# Minibinder design against an Agromyces HTH arsR-type domain-containing protein

Target sequence: MDPAAHPFAVLADPIGRRIVEVLAVGEHSAATLVEVLGMEFGLSRTAVSHRLGTLRRLGVVSAGVDPAEPRSRSYRLEHEFVGALEAETERVLRAFDHRYGSAERRAPLVDPPRPCRRIGGDDPESSCAAWRT

Starting binder: MSRRILEETRDLSPSGYKLSRRERRRLDRLVAALKAEGYSPEFVEVIEWMVRFYYFLQAMRRQ

Folding the sequences together gives this model.
């Protein structure tokens, strides 16, 4: 996985998130994904293909041959991506519980991820920079 | 044709997963804390999505 591509930057795109959701419940052909996303978002075949290509290059999804339809590609989530996503989510929840779960005054020993640390504050940068490793 | 896929993904997808009372409370508190710390609405949206997806995956594995 390319560190410069930060594995969760694609999740800022609602369409990328929706592709992940659809593939979480089963493998689907490129044609099916084009139809579903076209119906939901009005996207062209080219726009969907570009997003699938991006997700594939980032290690989010993989494509294989569908035995039932050899001329069609079947997409699935990469298990390593799902595992990394779960681990990051667990880290955020654990850090939050540690920081905000005490009955006493909260002490920030471990912060949630803060890719846009001073969002809307003194810092003009509002990007999700902390997702870059 | 893809209507069946849309209906299936709606029923069994992360966005269709009904959070338990404990999960919802934990997520709501996390979201409120992120907003209070000044994170952008876009980032909070992604974190909320990640947490919902996480709970969905846990629920699927408990079967």
């Amino acid at each position: 996985m390319d560190p410069a591509a930060h594995p969760f930057a694609v999740l800022a795109d609602p369409i990328g998130r929706r592709i992940v959701e659809v593939l979480a419940v089963g493998e689907h052909s490129a044609a099916t994904l084009v139809e579903v996303l076209g119906m939901e978002f009005g996207l062209s075949r080219t726009a969907v293909s570009h997003r699938l290509g991006t997700l594939r290059r980032l290690g989010v999804v993989s494509a294989g041959v569908d035995p039932a339809e050899p001329r069609s590609r079947s997409y699935r989530l990469e298990h390593e991506f799902v595992g990394a996503l779960e681990a990051e989510t667990e880290r955020v929840l654990r850090a939050f519980d540690h920081r905000y779960g005490s009955a006493e005054r909260r002490a920030p020993l471990v912060d949630p991820p803060r890719p846009c640390r001073r969002i809307g504050g003194d810092d003009p940068e509002s990007s999700c920079a902390a997702w870059r490793t | 044709m893809s209507r069946r896929i849309l209906e299936e993904t709606r029923d069994l997808s992360p966005s269709g997963y009904k959070l338990s009372r404990r999960e919802r409370r934990r997520l709501d508190r996390l979201v409120a804390a992120l907003k209070a710390e000044g994170y952008s609405p876009e980032f909070v949206e992604v974190i909320e999505w990640m947490v919902r997806f996480y709970y969905f995956l846990q629920a699927m594995r408990r079967q």

All structures and binding outcomes here were predicted by computer rather than measured.

## Round 1: L34E/E37G

Computationally, the binder carrying L34E/E37G bound less well than the starting design, which remained the incumbent. In binder helix 2, E37 had formed a salt bridge with target R99 and a hydrogen bond with target Y100. Glycine lost both and may also have weakened the helix. Position 34 made no steady target contact as either residue.

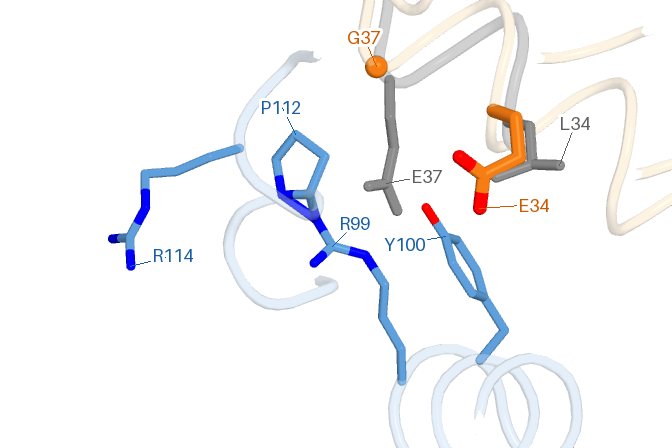
E37G and L34E near target R99 and Y100, with old side chains gray, new ones orange and target residues blue. Throughout, dashed lines are the polar contacts of just the one model drawn; the description keeps to bonds found in a majority of the models.

## Round 2: R29W/W49E

Between the incumbent and the R29W/W49E variant, the incumbent was by far the better predicted binder. W49, in binder helix 3, had packed against target L11, R17, V20, E21 and L85. Glutamate kept only the R17 contact and put a negative charge beside target E21, probably the main cost. In binder helix 2, W29 retained target F96 and added Y100.

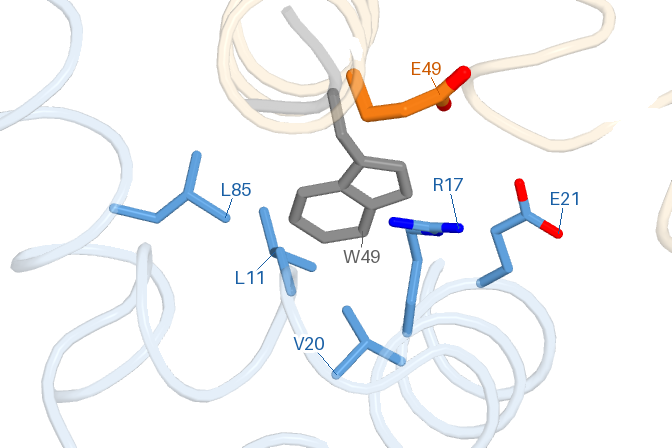
W49E with target L11, R17, V20, E21 and L85.

## Round 3: R26K/F53H

According to the prediction, R26K/F53H made the binder no better or worse at holding the target, and neither substitution was kept. Lysine preserved the salt bridge to target D97 while its packing shifted from target L93 to F96. Histidine only grazed target V20, A24 and L85, which the binder's F53 had covered, so that packing seemed dispensable in this pairing.

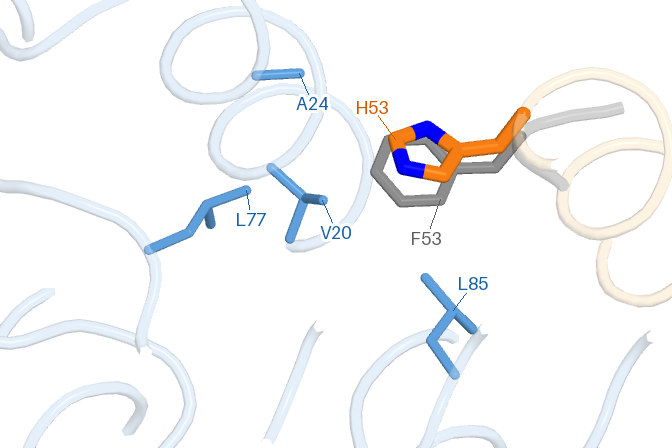
F53H with target V20, A24, L77 and L85.

## Round 4: L6I/W49F

In the model, L6I/W49F bound more favorably than the incumbent and replaced it. In binder helix 1, I6 added target V36 to the existing contacts with M39 and E40. The binder's F49 still covered target L11, R17, V20 and E21, but gave up target L85 and the hydrogen bond to E21. A smaller ring may have fitted better, though either substitution could have supplied the gain.

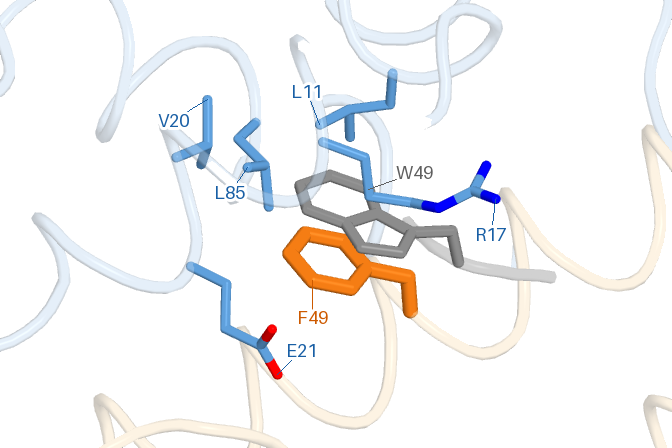
W49F with target L11, R17, V20, E21 and L85.

## Round 5: I6V/L12K

Neither the incumbent nor the I6V/L12K variant emerged as the better predicted binder, so the incumbent stayed. Valine, branched like isoleucine, reached the same target residues, V36, M39 and E40. Binder loop position 12 only brushed target V25 as leucine or lysine, consistent with the unchanged result.

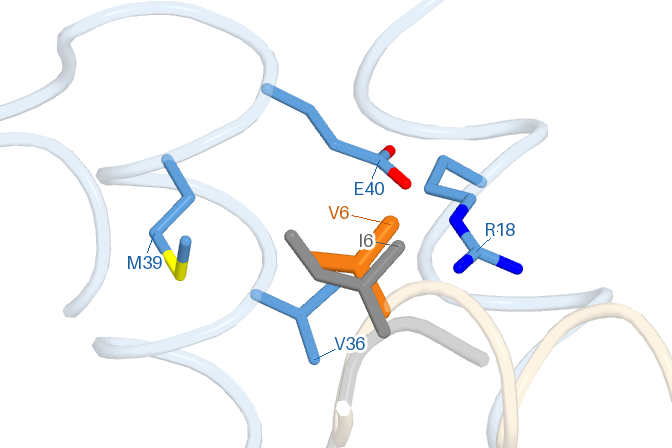
I6V with target V36, M39 and E40.

## Round 6: F49W/M50Y

F49W/M50Y was predicted to make the binder much worse at holding the target. Tryptophan recovered its contact with target L85 and its hydrogen bond to target E21. Next door, tyrosine kept target F8 and L11 but lost E88. Since the starting binder had accommodated W49, suspicion fell on the rigid ring replacing flexible M50.

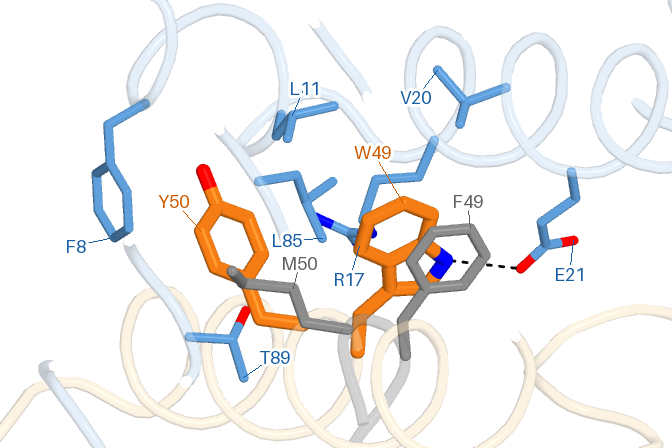
M50Y and F49W with target F8, L11, V20, E21 and L85.

## Round 7: L30F/F43W

The computed binding of L30F/F43W compared unfavorably with the incumbent's. The binder's F30 added target L93 to V92 and F96, while its W43 kept target F8 and W131 and traded V110 for P112 and P113. The larger rings may have disturbed nearby packing, as binder I47 lost target V92.

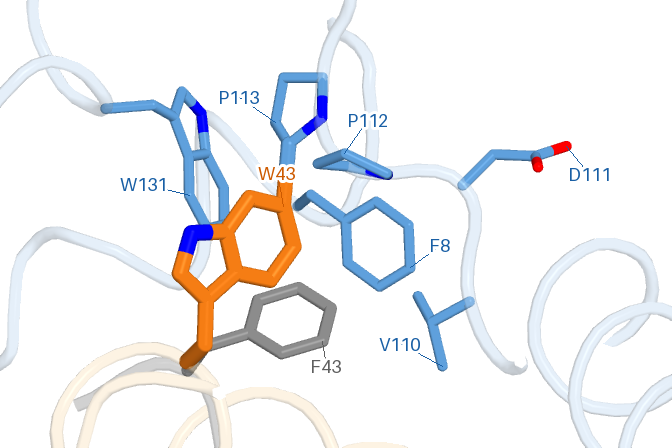
F43W with target F8, V110, P112, P113 and W131.

## Round 8: R10Q/V46Q

Of the incumbent and the R10Q/V46Q variant, the prediction preferred the incumbent. Glutamine at binder position 10 removed a like charge near target R18 but also a salt bridge to target E40. In binder helix 3, Q46 hydrogen-bonded to the backbone of target F8, yet put a polar group against greasy target L11. Either the lost bridge or that mismatch could explain the decline.

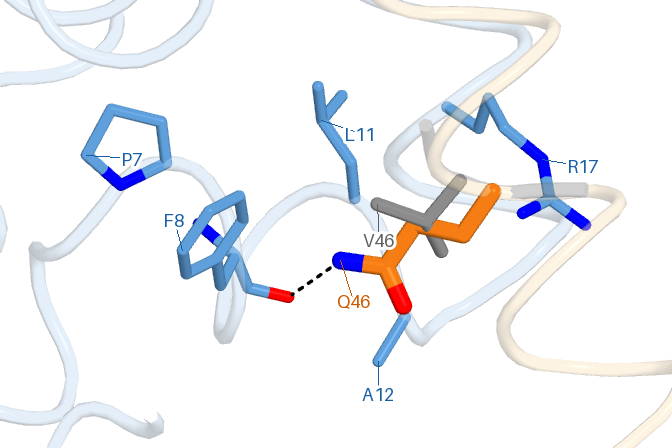
V46Q with target F8, L11 and A12.

## Round 9: L12N/Y54L

By the prediction, L12N/Y54L made the binder better at holding the target, and this variant became the incumbent. Leucine 54 kept target E86 and T89 but dropped tyrosine's contacts with L93 and E90, including a hydrogen bond. Binder M50 and V51 gained packing on target T89, suggesting that a smaller side chain let helix 3 settle closer. The binder's N12 still only skimmed target V25.

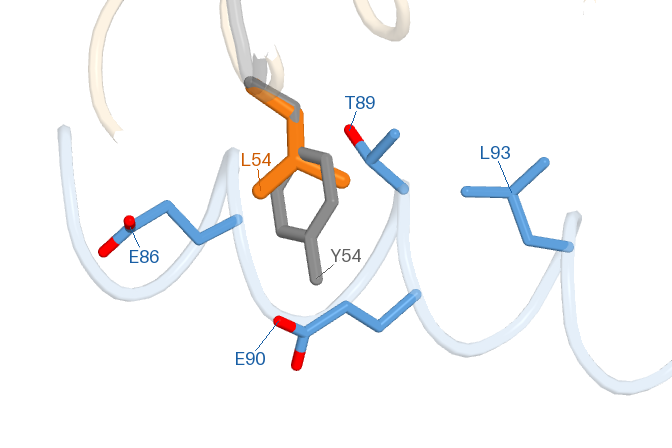
Y54L with target E86, T89, E90 and L93.

## Round 10: T9S/F56W

Computationally, the binder with T9S/F56W bound less well than the incumbent. In binder helix 1, serine kept a hydrogen bond to target R18 but, lacking threonine's methyl group, no longer packed on target V22. In binder helix 3, tryptophan held target A24 but lost V25. Either loss of nonpolar contact could have mattered.

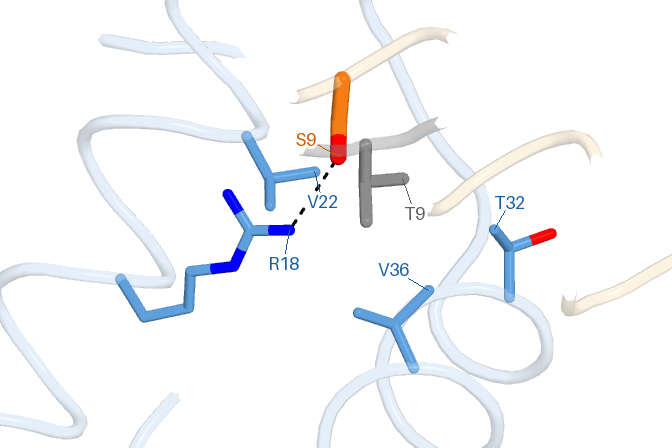
T9S with target R18, V22, T32 and V36.

## Round 11: F56I/M60E

Set against the F56I/M60E variant, the incumbent was much the stronger predicted binder. Binder F56 had covered target A24 and V25, with binder M60 also resting on V25. Neither replacement made steady contact. Isoleucine was probably too short, and glutamate ill suited to this nonpolar patch.

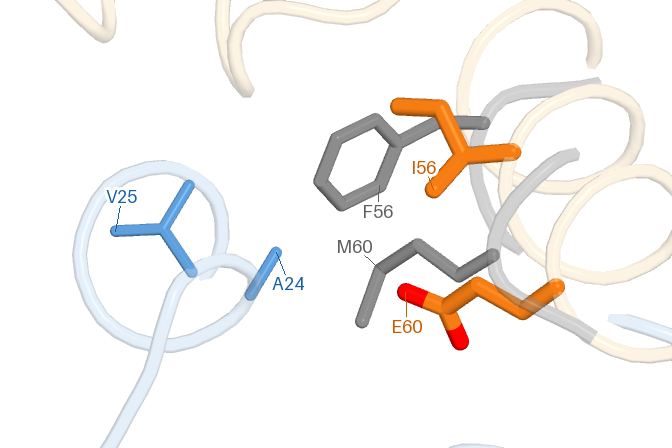
F56I and M60E with target A24 and V25.

## Round 12: P14Y/F49V

According to the model, P14Y/F49V left the binder far worse at holding the target. Valine touched only target R17, abandoning L11, V20 and E21. In the binder loop, tyrosine added target V25 to E21 and A24 but removed proline's rigidity. The echo of round 2 suggested that position 49 needed a ring's reach.

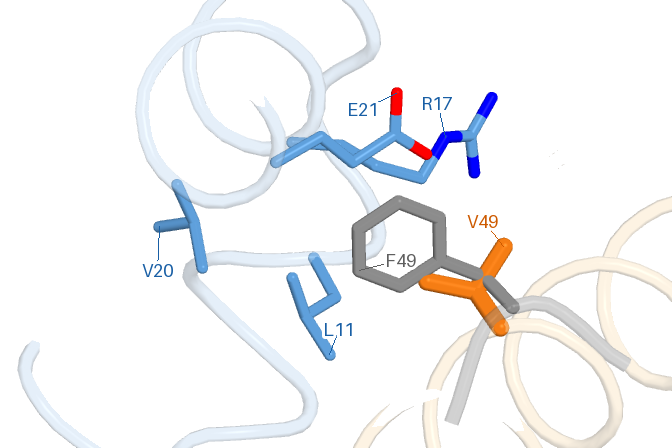
F49V with target L11, R17, V20 and E21.

## Round 13: R29Q/M50A

In the calculation, R29Q/M50A bound comparably to the incumbent, which was retained. The binder's Q29 packed on target F96 as arginine had. Alanine kept target F8 and T89 but lost L11, L85 and E88. Binder V46 picked up target F8 and A12, perhaps compensating for the missing methionine.

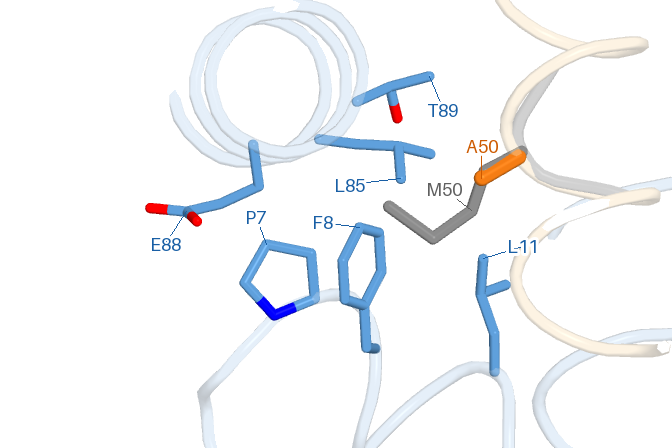
M50A with target F8, L11, L85, E88 and T89.

## Round 14: V51E/F56V

Between the incumbent and V51E/F56V, the incumbent was the better predicted binder by a wide margin. Glutamate exchanged packing on target T89 for L93, setting a charge against a hydrophobic side chain. Valine 56 lost target A24 and scarcely reached V25. As in round 11, removing this ring coincided with a large drop, again alongside a new glutamate.

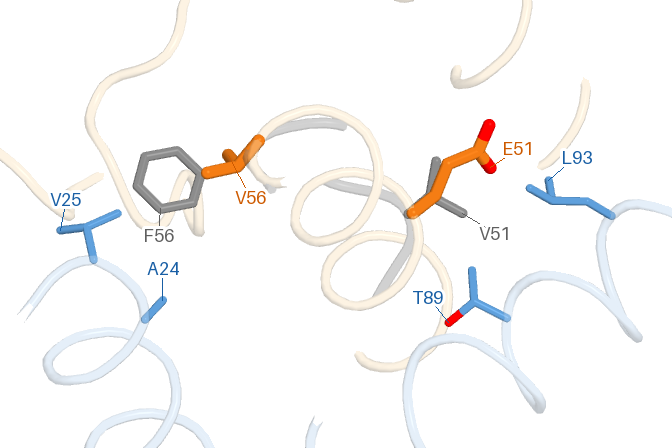
V51E and F56V with target A24, V25, T89 and L93.

## Round 15: R10P/M50Y

The prediction made R10P/M50Y much worse at holding the target than the incumbent. Proline erased the binder's salt bridges to target E21 and E40 and may have distorted helix 1. Tyrosine hydrogen-bonded to the backbone of target P7 and F8 but again lost target E88. Both M50Y variants had fared badly while M50A was tolerated, hinting at limited room.

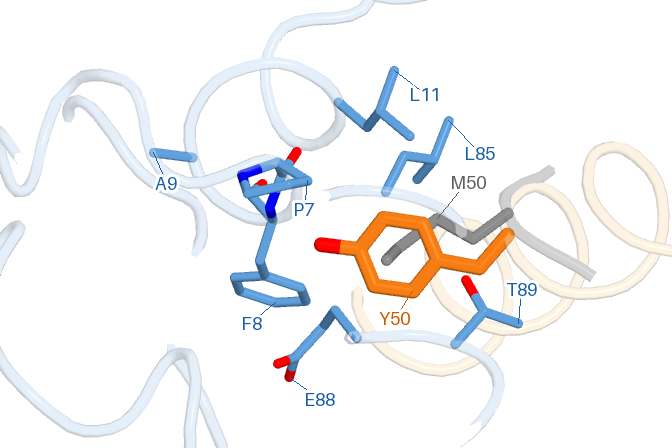
M50Y with target P7, F8, L11, L85, E88 and T89.

## Round 16: S13G/F56W

Computed binding for S13G/F56W was on a par with the incumbent's, and the pair was not adopted. In the binder loop, glycine gave up serine's packing on target E21. Tryptophan again held target A24 without V25. Its tolerance here pointed to T9S as the likelier cost in round 10, unless S13G was compensating.

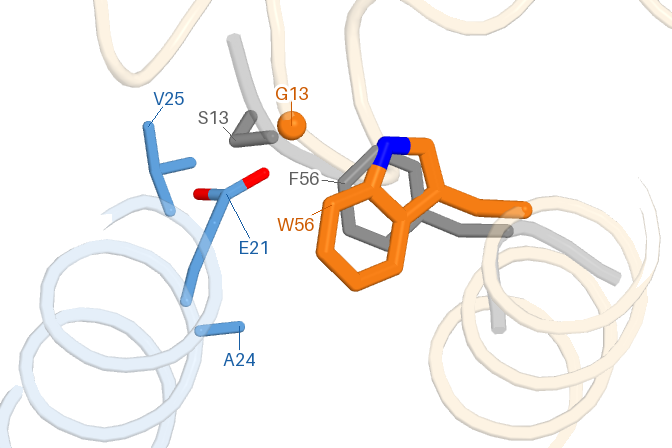
F56W and S13G with target E21, A24 and V25.

## Round 17: F49W/L54Y

Of the incumbent and the F49W/L54Y variant, the better predicted binder was the incumbent. These reversions restored hydrogen bonds to target E21 and E90 and packing on target L85 and L93, so contacts at these positions did not explain the decline. The result supported the smaller pair, F49 and L54, without separating their contributions.

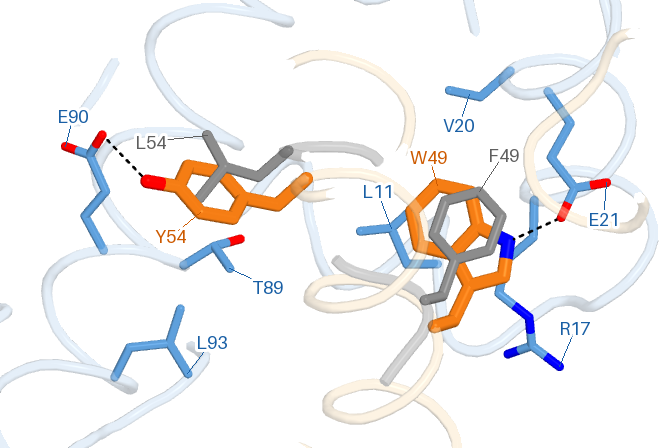
F49W and L54Y with target V20, E21, T89, E90 and L93.

## The resulting design

The best design came from round 9. It carried L6I/L12N/W49F/Y54L and was predicted to bind better than the starting design, with a confidently modelled interface.

Final binder: MSRRIIEETRDNSPSGYKLSRRERRRLDRLVAALKAEGYSPEFVEVIEFMVRFLYFLQAMRRQ

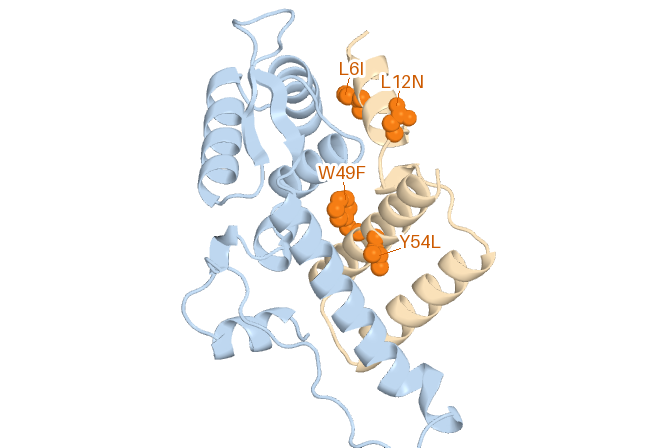
The final complex, with the target pale blue, the binder pale orange and side chains that differ from the start as orange spheres.

## What the predictions favor

Because substitutions came in pairs, these preferences are inferences. Binder helix 3 carried much of the interface. The predictions favor phenylalanine at 49 over target L11, V20 and E21, leucine at 54 against target T89, and an aromatic ring at 56 by target A24. Binder position 50 accepted methionine or alanine, and nonpolar V46, V51 and M60 appear worth keeping.

In binder helix 1, they favor isoleucine or valine at 6, T9 against target R18 and V22, and R10 pairing with target E21 and E40. In binder helix 2, they favor E37 opposite target R99 and Y100, and either arginine or lysine at 26 opposite target D97.

On the binder, they argue against glutamate or valine at 49, tyrosine at 50, short branched residues at 56, new charges on nonpolar patches, and glycine or proline at helical salt-bridge positions. Larger rings at 30 and 43 together also fared worse. Well-sized nonpolar side chains appeared to matter more than extra hydrogen bonds.